# A helical minibinder against a NifU-like protein from Enterocloster

The binder covers a mostly helical surface, where nonpolar and aromatic side chains lie among charged ones. The target is the NIF system FeS cluster assembly NifU N-terminal domain-containing protein from Enterocloster, and the sequence shown may be just one domain of it.

Target sequence: MNKEYITETALKGEYRGKPQTCMGTGACQDPSCRDVLTYYFSADRELITSISYTITETSCFPSKACAETAAALVRGRPVLEAYTIDSSAIATALGGLEPEYMHCAMMAELALKRAVLDYAGKRKEGQPVKAAPPM

The binder has 67 residues and meets this surface with its second and third helices.

Starting binder: QAARRIMAILEDIMENIDTASLATLRRKLKRARRLMREAMSSPSSEDVERLLSAFYDVESALEAKKQ

Predicted structure:
């Protein structure tokens, strides 16, 4: 894996931050280290209009890089595409990951999927999407 | 159409939710997700709504079955 690129991506943090409002949220916690990754996104029916994430500050650079990369891959793209992103696509966009770090990509996939499903559940109820509750 | 093929897979999962193994149903869901990724060129807003709702129902049912 390219450690320099992973470090740069982790530190870039272009999509890192908790927004004041969002239409869907999803989180994943690492059961071993208790790191938490949360995605927040908004969409206009079919297209993602904004996406951001928060992640435990002490998380490793591969975890931060996976979170950042997944956000970059889906920003401005169809909501359905975000639902279909998998850990292999995230790892490939980073230039590969060592096996011991693949769980970081899986956490990003799962948190993002949960955010999309949260949005889908709210739309299914037929109600306007409200501002995201504070974490 | 790709949307109809994806919907057919999801409906099959729901029809067999009580009788098929969790592993079998997860493989079918994985196939549906792959077909969606491959056929993602410009779905209509109506197709987006139907597919999101159908995936939500399947994911919810599989989570309940896991428990």
């Amino acid at each position: 894996m390219n450690k320099e690129y992973i470090t740069e991506t982790a530190l870039k943090g272009e999509y890192r931050g908790k927004p004041q409002t969002c239409m869907g949220t999803g989180a994943c916690q690492d059961p071993s280290c208790r790191d938490v990754l949360t995605y927040y996104f908004s969409a206009d029916r079919e297209l993602i209009t904004s996406i951001s994430y928060t992640i435990t500050e002490t998380s490793c650079f591969p975890s931060k890089a996976c979170a950042e990369t997944a956000a970059a891959l889906v920003r401005g793209r169809p909501v359905l595409e975000a639902y279909t992103i998998d850990s292999s696509a995230i790892a490939t966009a980073l230039g590969g990951l060592e096996p011991e770090y693949m769980h970081c990509a899986m956490m990003a996939e799962l948190a993002l999927k949960r955010a999309v499903l949260d949005y889908a559940g709210k739309r299914k109820e037929g109600q306007p999407v409200k501002a995201a509750p504070p974490m | 159409q790709a949307a109809r093929r994806i919907m057919a897979i999801l409906e099959d999962i729901m029809e067999n939710i009580d009788t098929a193994s969790l592993a079998t149903l997860r493989r079918k869901l994985k196939r549906a997700r792959r077909l969606m990724r491959e056929a993602m060129s410009s779905p209509s807003s109506e197709d987006v709504e139907r597919l999101l709702s159908a995936f939500y129902d399947v994911e919810s049912a599989l989570e309940a079955k896991k428990q």

All structures and outcomes here are computational predictions, untested by experiment. Each trial makes one or more replacements in the incumbent, the best binder so far, and is compared with it.

## Trial 1: L52F

Binder L52, in helix 3, rests against target V79, L80 and A120. With phenylalanine there, the design ranks far lower. It has no reliable placement on the target, perhaps because the rigid ring is too bulky for this nonpolar patch.

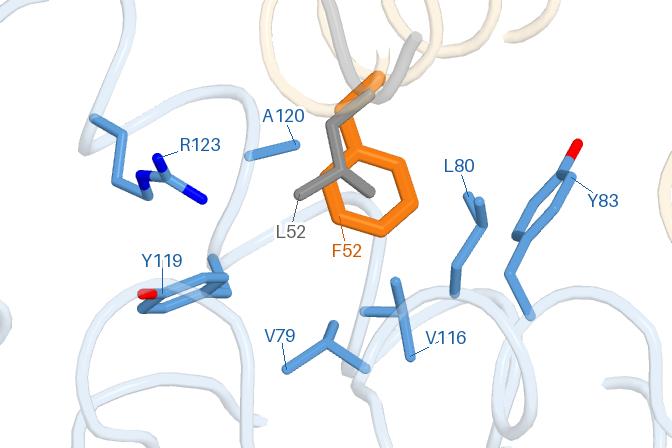
L52F, with the old side chain in gray, the new one in orange and target residues including V79, L80 and A120 in blue. In every panel, a dashed line is a polar contact in that particular model; the description keeps to bonds found in a majority of the models.

## Trial 2: R33Y

In binder helix 2, R33 lies against target Y83, hydrogen-bonds to its backbone and forms a salt bridge with target E109. Tyrosine is predicted to diminish binding. Its contacts are uncertain, but a neutral ring cannot supply the salt bridge, which may account for the loss.

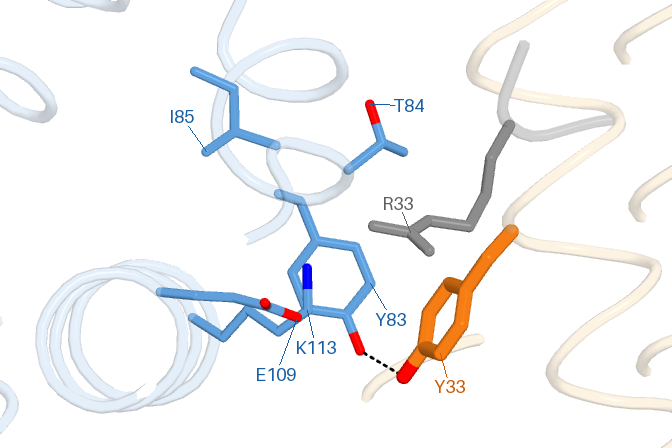
R33Y near target Y83, T84 and E109.

## Trial 3: D57H

Binder D57, in helix 3, pairs its negative charge with target K124. The histidine variant ranks lower. No dependable complex emerges, so the contacts cannot show whether removing aspartate or adding the ring is responsible.

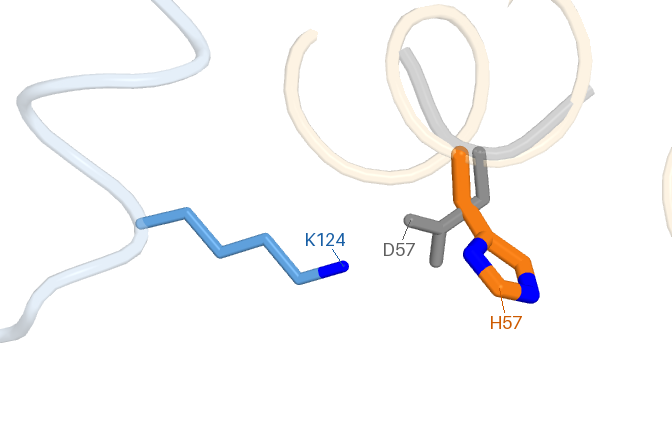
D57H beside target K124.

## Trial 4: E59I

Binder E59, in helix 3, hydrogen-bonds to target Y83, touches Y83 and L117, and forms a salt bridge with K113. Isoleucine is predicted to diminish binding sharply. The binder's position becomes uncertain, plausibly because a hydrocarbon side chain can replace neither polar interaction.

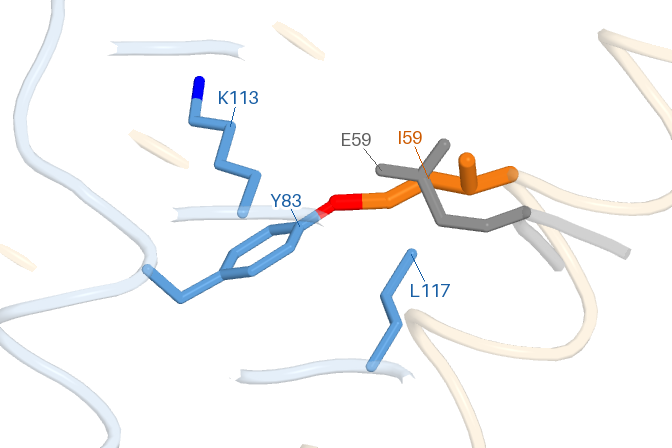
E59I among target Y83, K113 and L117.

## Trial 5: L52K, S53R, Y56R

Along binder helix 3, L52 meets target V79, L80 and A120, S53 hydrogen-bonds to target K124, and Y56 covers target A120, G121 and K124. The combination ranks far lower. Its docking is unresolved. Burying lysine and bringing arginines near target K124 could both be costly, but their effects cannot be separated.

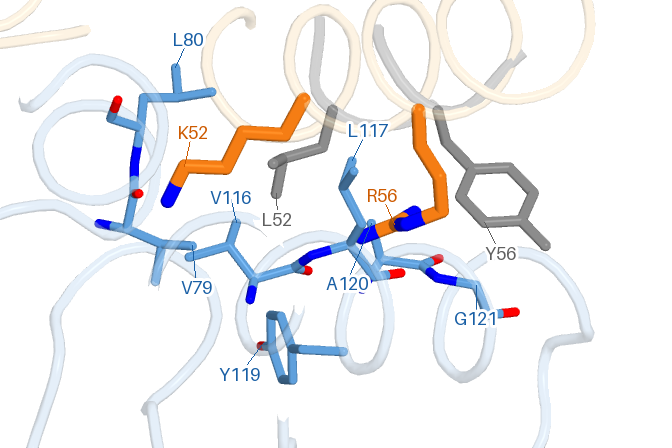
L52K and Y56R laid onto the earlier design's pose, near target V79, L80, A120 and G121.

## Trial 6: R37N, F55S, E59Q

Binder R37, in helix 2, touches target T84, hydrogen-bonds to its backbone and pairs with D86. Binder F55 leans on target Y83, while binder E59 engages target Y83, K113 and L117. Together the replacements are predicted to diminish binding greatly, and the starting design remains the incumbent. No trustworthy arrangement results. Lost charge pairing may contribute, though no replacement is isolated.

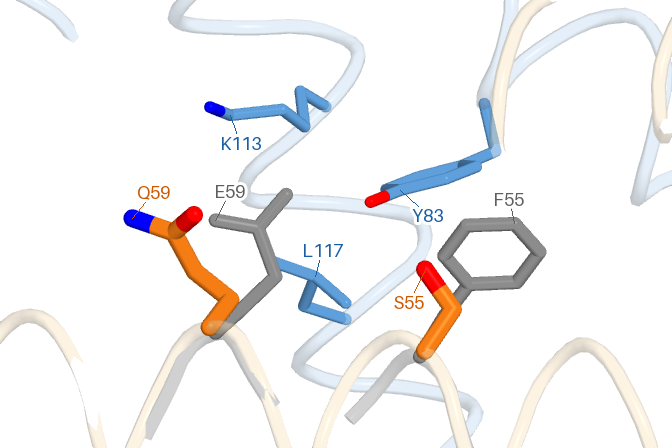
E59Q and F55S superimposed on the earlier design's pose, with target Y83, K113 and L117.

## Trial 7: V48R

Binder V48, early in helix 3, sits against target E46 and L80. With arginine, the design ranks far higher and becomes the incumbent.

R48 keeps the L80 contact and forms a salt bridge with E46. Arginine probably suits this spot because its stem can meet leucine while its tip reaches the acid. Elsewhere, binder F55 gains contact with target L80, binder S45 loses its hydrogen bond to target E46, and binder L52 leaves target V79.

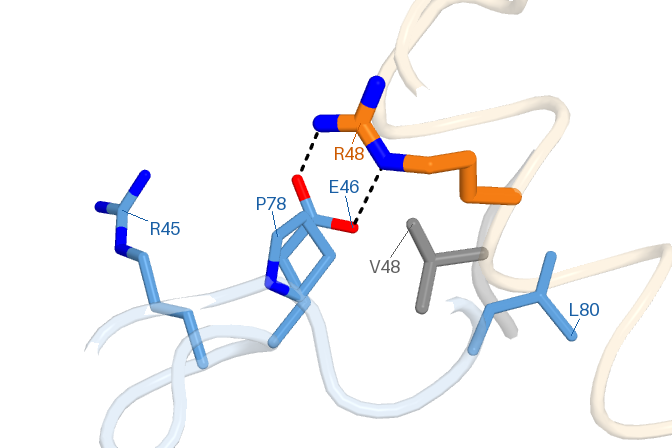
V48R with target R45, E46, P78 and L80.

## Trial 8: R48G

Glycine removes the binder side chain that pairs with target E46 and rests on L80. This replacement is predicted to diminish binding. G48 only grazes L80, and the salt bridge is gone. Binder S45 now touches target E46 and binder E49 pairs with target R45, apparently without making up the difference.

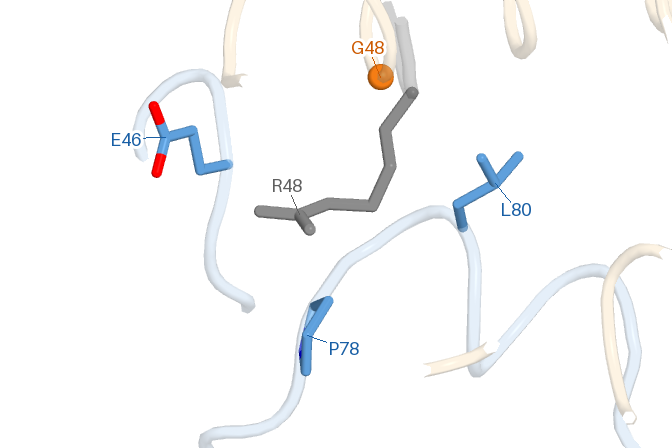
R48G near target E46, P78 and L80.

## Trial 9: R48V, E49D, S53D

In helix 3, binder R48 engages target E46 and L80, binder E49 pairs with target R123, and binder S53 hydrogen-bonds to target K124. The variant ranks far lower.

V48 touches E46 and L80 without a salt bridge, D49 retains the R123 pairing, and D53 contacts K124 without the hydrogen bond. Binder F55 also loses target L80. Given trial 7, the return to valine probably explains much of the drop, although the aspartates may contribute.

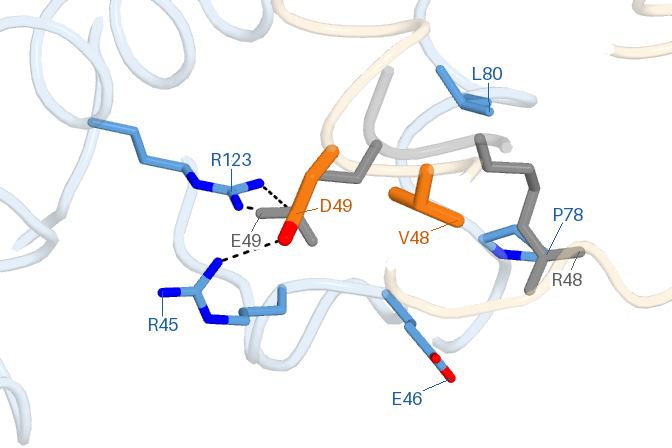
R48V and E49D with target E46, L80 and R123.

## Trial 10: E59L

Binder E59 lies among target Y83, K113 and L117, hydrogen-bonding to the tyrosine and pairing with the lysine. Leucine leaves the design ranked far lower. As with isoleucine, the complex is poorly defined, suggesting that nonpolar bulk of either shape cannot stand in for the carboxylate.

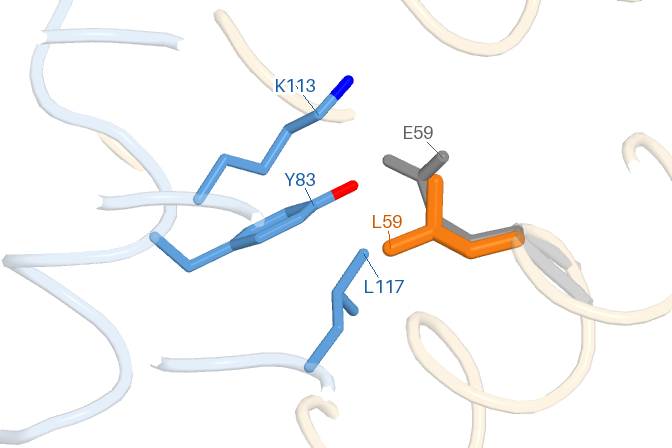
E59L laid onto the earlier design's pose, beside target Y83, K113 and L117.

## Trial 11: L51V

Binder L51, in helix 3, contacts target L80. Shortening it to valine is predicted to boost binding, and the replacement is carried forward.

V51 still touches L80, while binder R48 gains target P78 and binder L52 regains target V79. The smaller side chain may let its neighbors settle closer to the target.

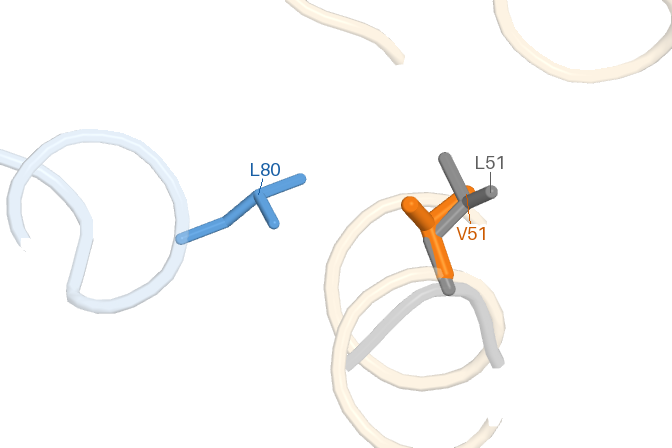
L51V beside target L80.

## Trial 12: P43L, S45A, F55A

Binder P43, in a loop, has no persistent target contact. In helix 3, binder S45 touches target E46, and binder F55 meets target L80 and Y83. This combination ranks higher and becomes the incumbent.

L43 brushes L80, A45 keeps E46, and A55 retains only Y83. In helix 2, binder M36 trades target L80 for Y83, and binder M40 picks up target P78 and L80. Removing the ring may make room for this repacking, but the gain belongs to the replacements as a group.

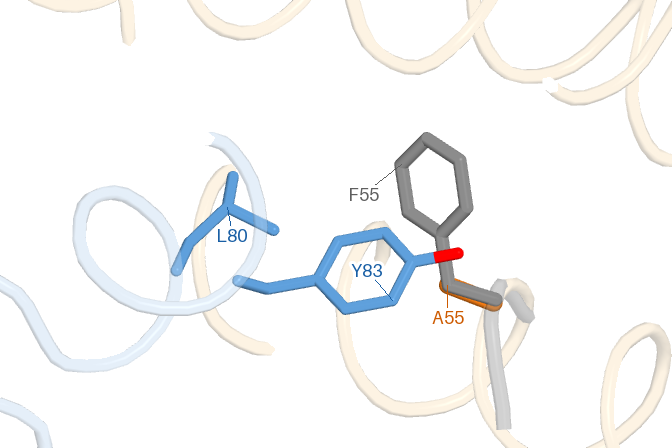
F55A with target L80 and Y83.

## Trial 13: Y56I

Binder Y56 now spans target L117, A120, G121 and K124. Isoleucine is predicted to diminish binding. I56 reaches only L117 and A120, while binder L52 gains target Y83 but loses V116 and Y119. The broad ring probably covers this target helix better than a short, branched side chain.

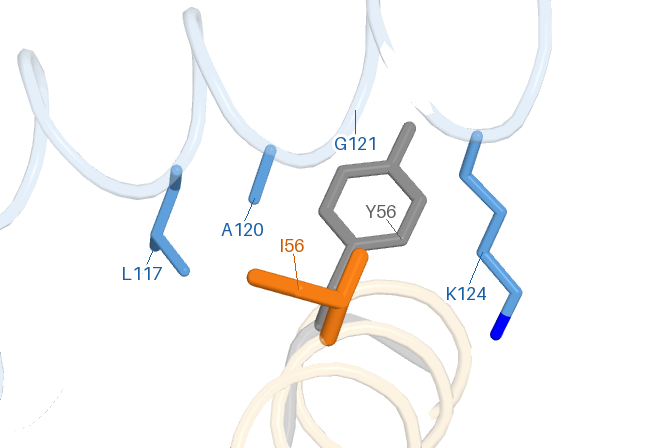
Y56I with target L117, A120, G121 and K124.

## Trial 14: R48S, E49Y, Y56E

Binder R48 pairs with target E46 and touches P78 and L80. Binder E49 touches target E46 and pairs with R123, and binder Y56 lies over the target helix around A120. With all three replaced, the design ranks far lower. It cannot be placed reliably, and the loss of salt bridges and of aromatic coverage may both matter.

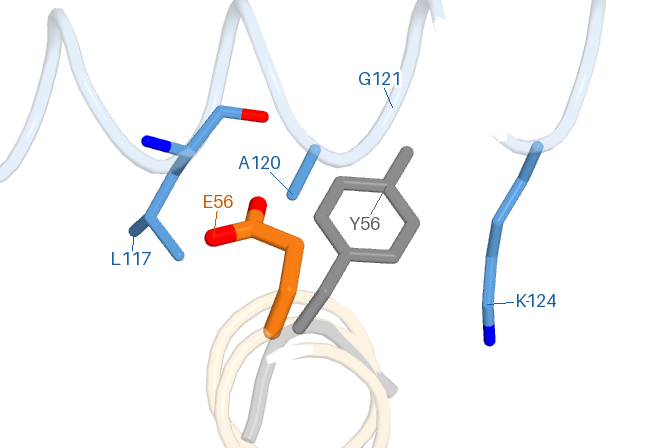
Y56E superimposed on the earlier design's pose, near target L117, A120, G121 and K124.

## Trial 15: R37S

In the incumbent, binder R37 simply rests against target T84. The serine variant ranks about the same and is not carried forward. S37 also touches T84, suggesting that arginine's length and charge add little in this arrangement.

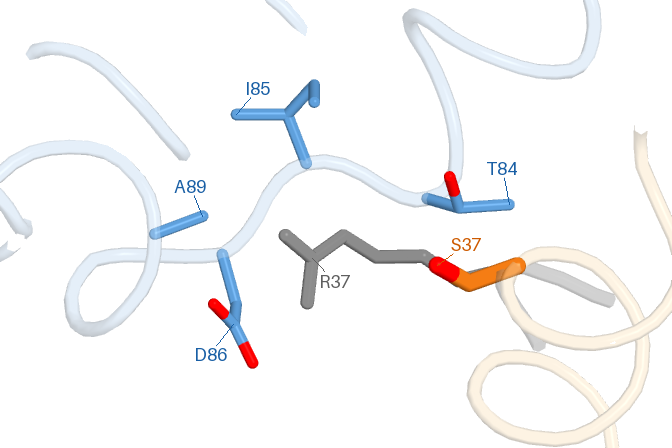
R37S near target T84, I85, D86 and A89.

## Trial 16: R37L, Y56L, D57E

Binder R37 touches target T84, binder Y56 covers target L117, A120, G121 and K124, and binder D57 pairs with that lysine. These replacements are predicted to diminish binding severely. The new contacts are unresolved. Trial 13 makes the missing tyrosine a plausible contributor, though its share is unknown.

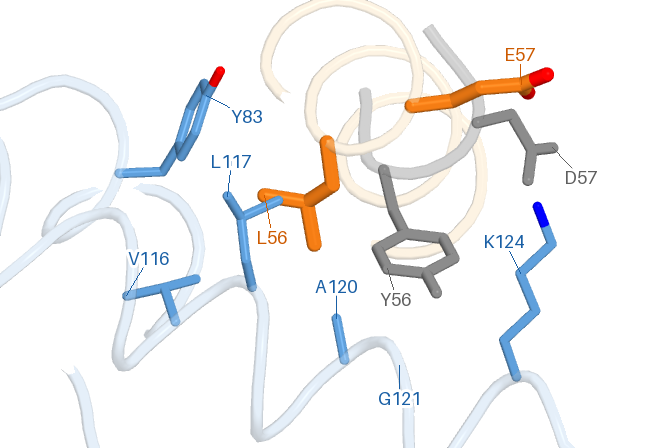
Y56L and D57E with target L117, A120, G121 and K124.

## Trial 17: D57Q

Glutamine removes the charge that binder D57 offers to target K124. The ranking is essentially unchanged, and the incumbent stays.

Q57 makes no lasting target contact, binder S53 loses its hydrogen bond to K124, and binder L52 leaves target V116. The salt bridge thus appears dispensable here. The drop with D57H may instead reflect histidine itself or the earlier binder in which it is tested.

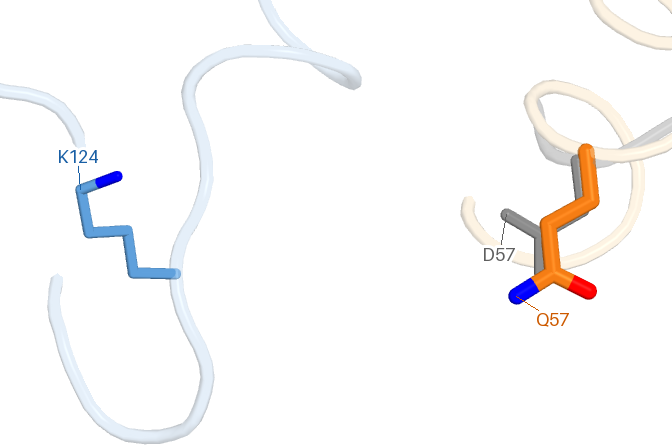
D57Q beside target K124.

## The final design

The overall best is the design from trial 12, carrying P43L, S45A, V48R, L51V and F55A. It ranks far higher than the start, and its interface is predicted with confidence.

Final binder: QAARRIMAILEDIMENIDTASLATLRRKLKRARRLMREAMSSLSAEDRERVLSAAYDVESALEAKKQ

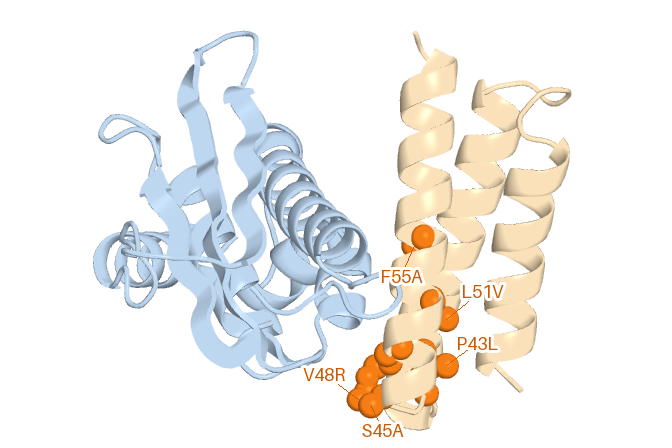
The whole final complex, with the target in pale blue, the binder in pale orange and side chains that differ from the start as orange spheres.

## What this target wants from a binder

The predictions favor modestly sized nonpolar side chains at the center. Binder L52 fits among target V79, L80, V116, Y119 and A120, and valine is preferred to leucine at binder position 51. Binder M36, M40 and A55 complete the cover around target L80 and Y83, although A55 is tested only in combination. Binder position 56 favors a broad tyrosine ring over target A120 and G121.

Around this center, the predictions favor long, charged side chains that also pack: binder R48 against target E46, binder E59 against target K113 and Y83, and binder R33 against target E109 and Y83. Binder positions 37 and 57 are less demanding, accepting serine and glutamine respectively.

The modelled results argue against phenylalanine at binder position 52, isoleucine or leucine at 59, valine or glycine at 48, tyrosine at 33, isoleucine at 56 and histidine at 57. Charges at 52 or 56 also look unfavorable, though that evidence comes only from combined replacements.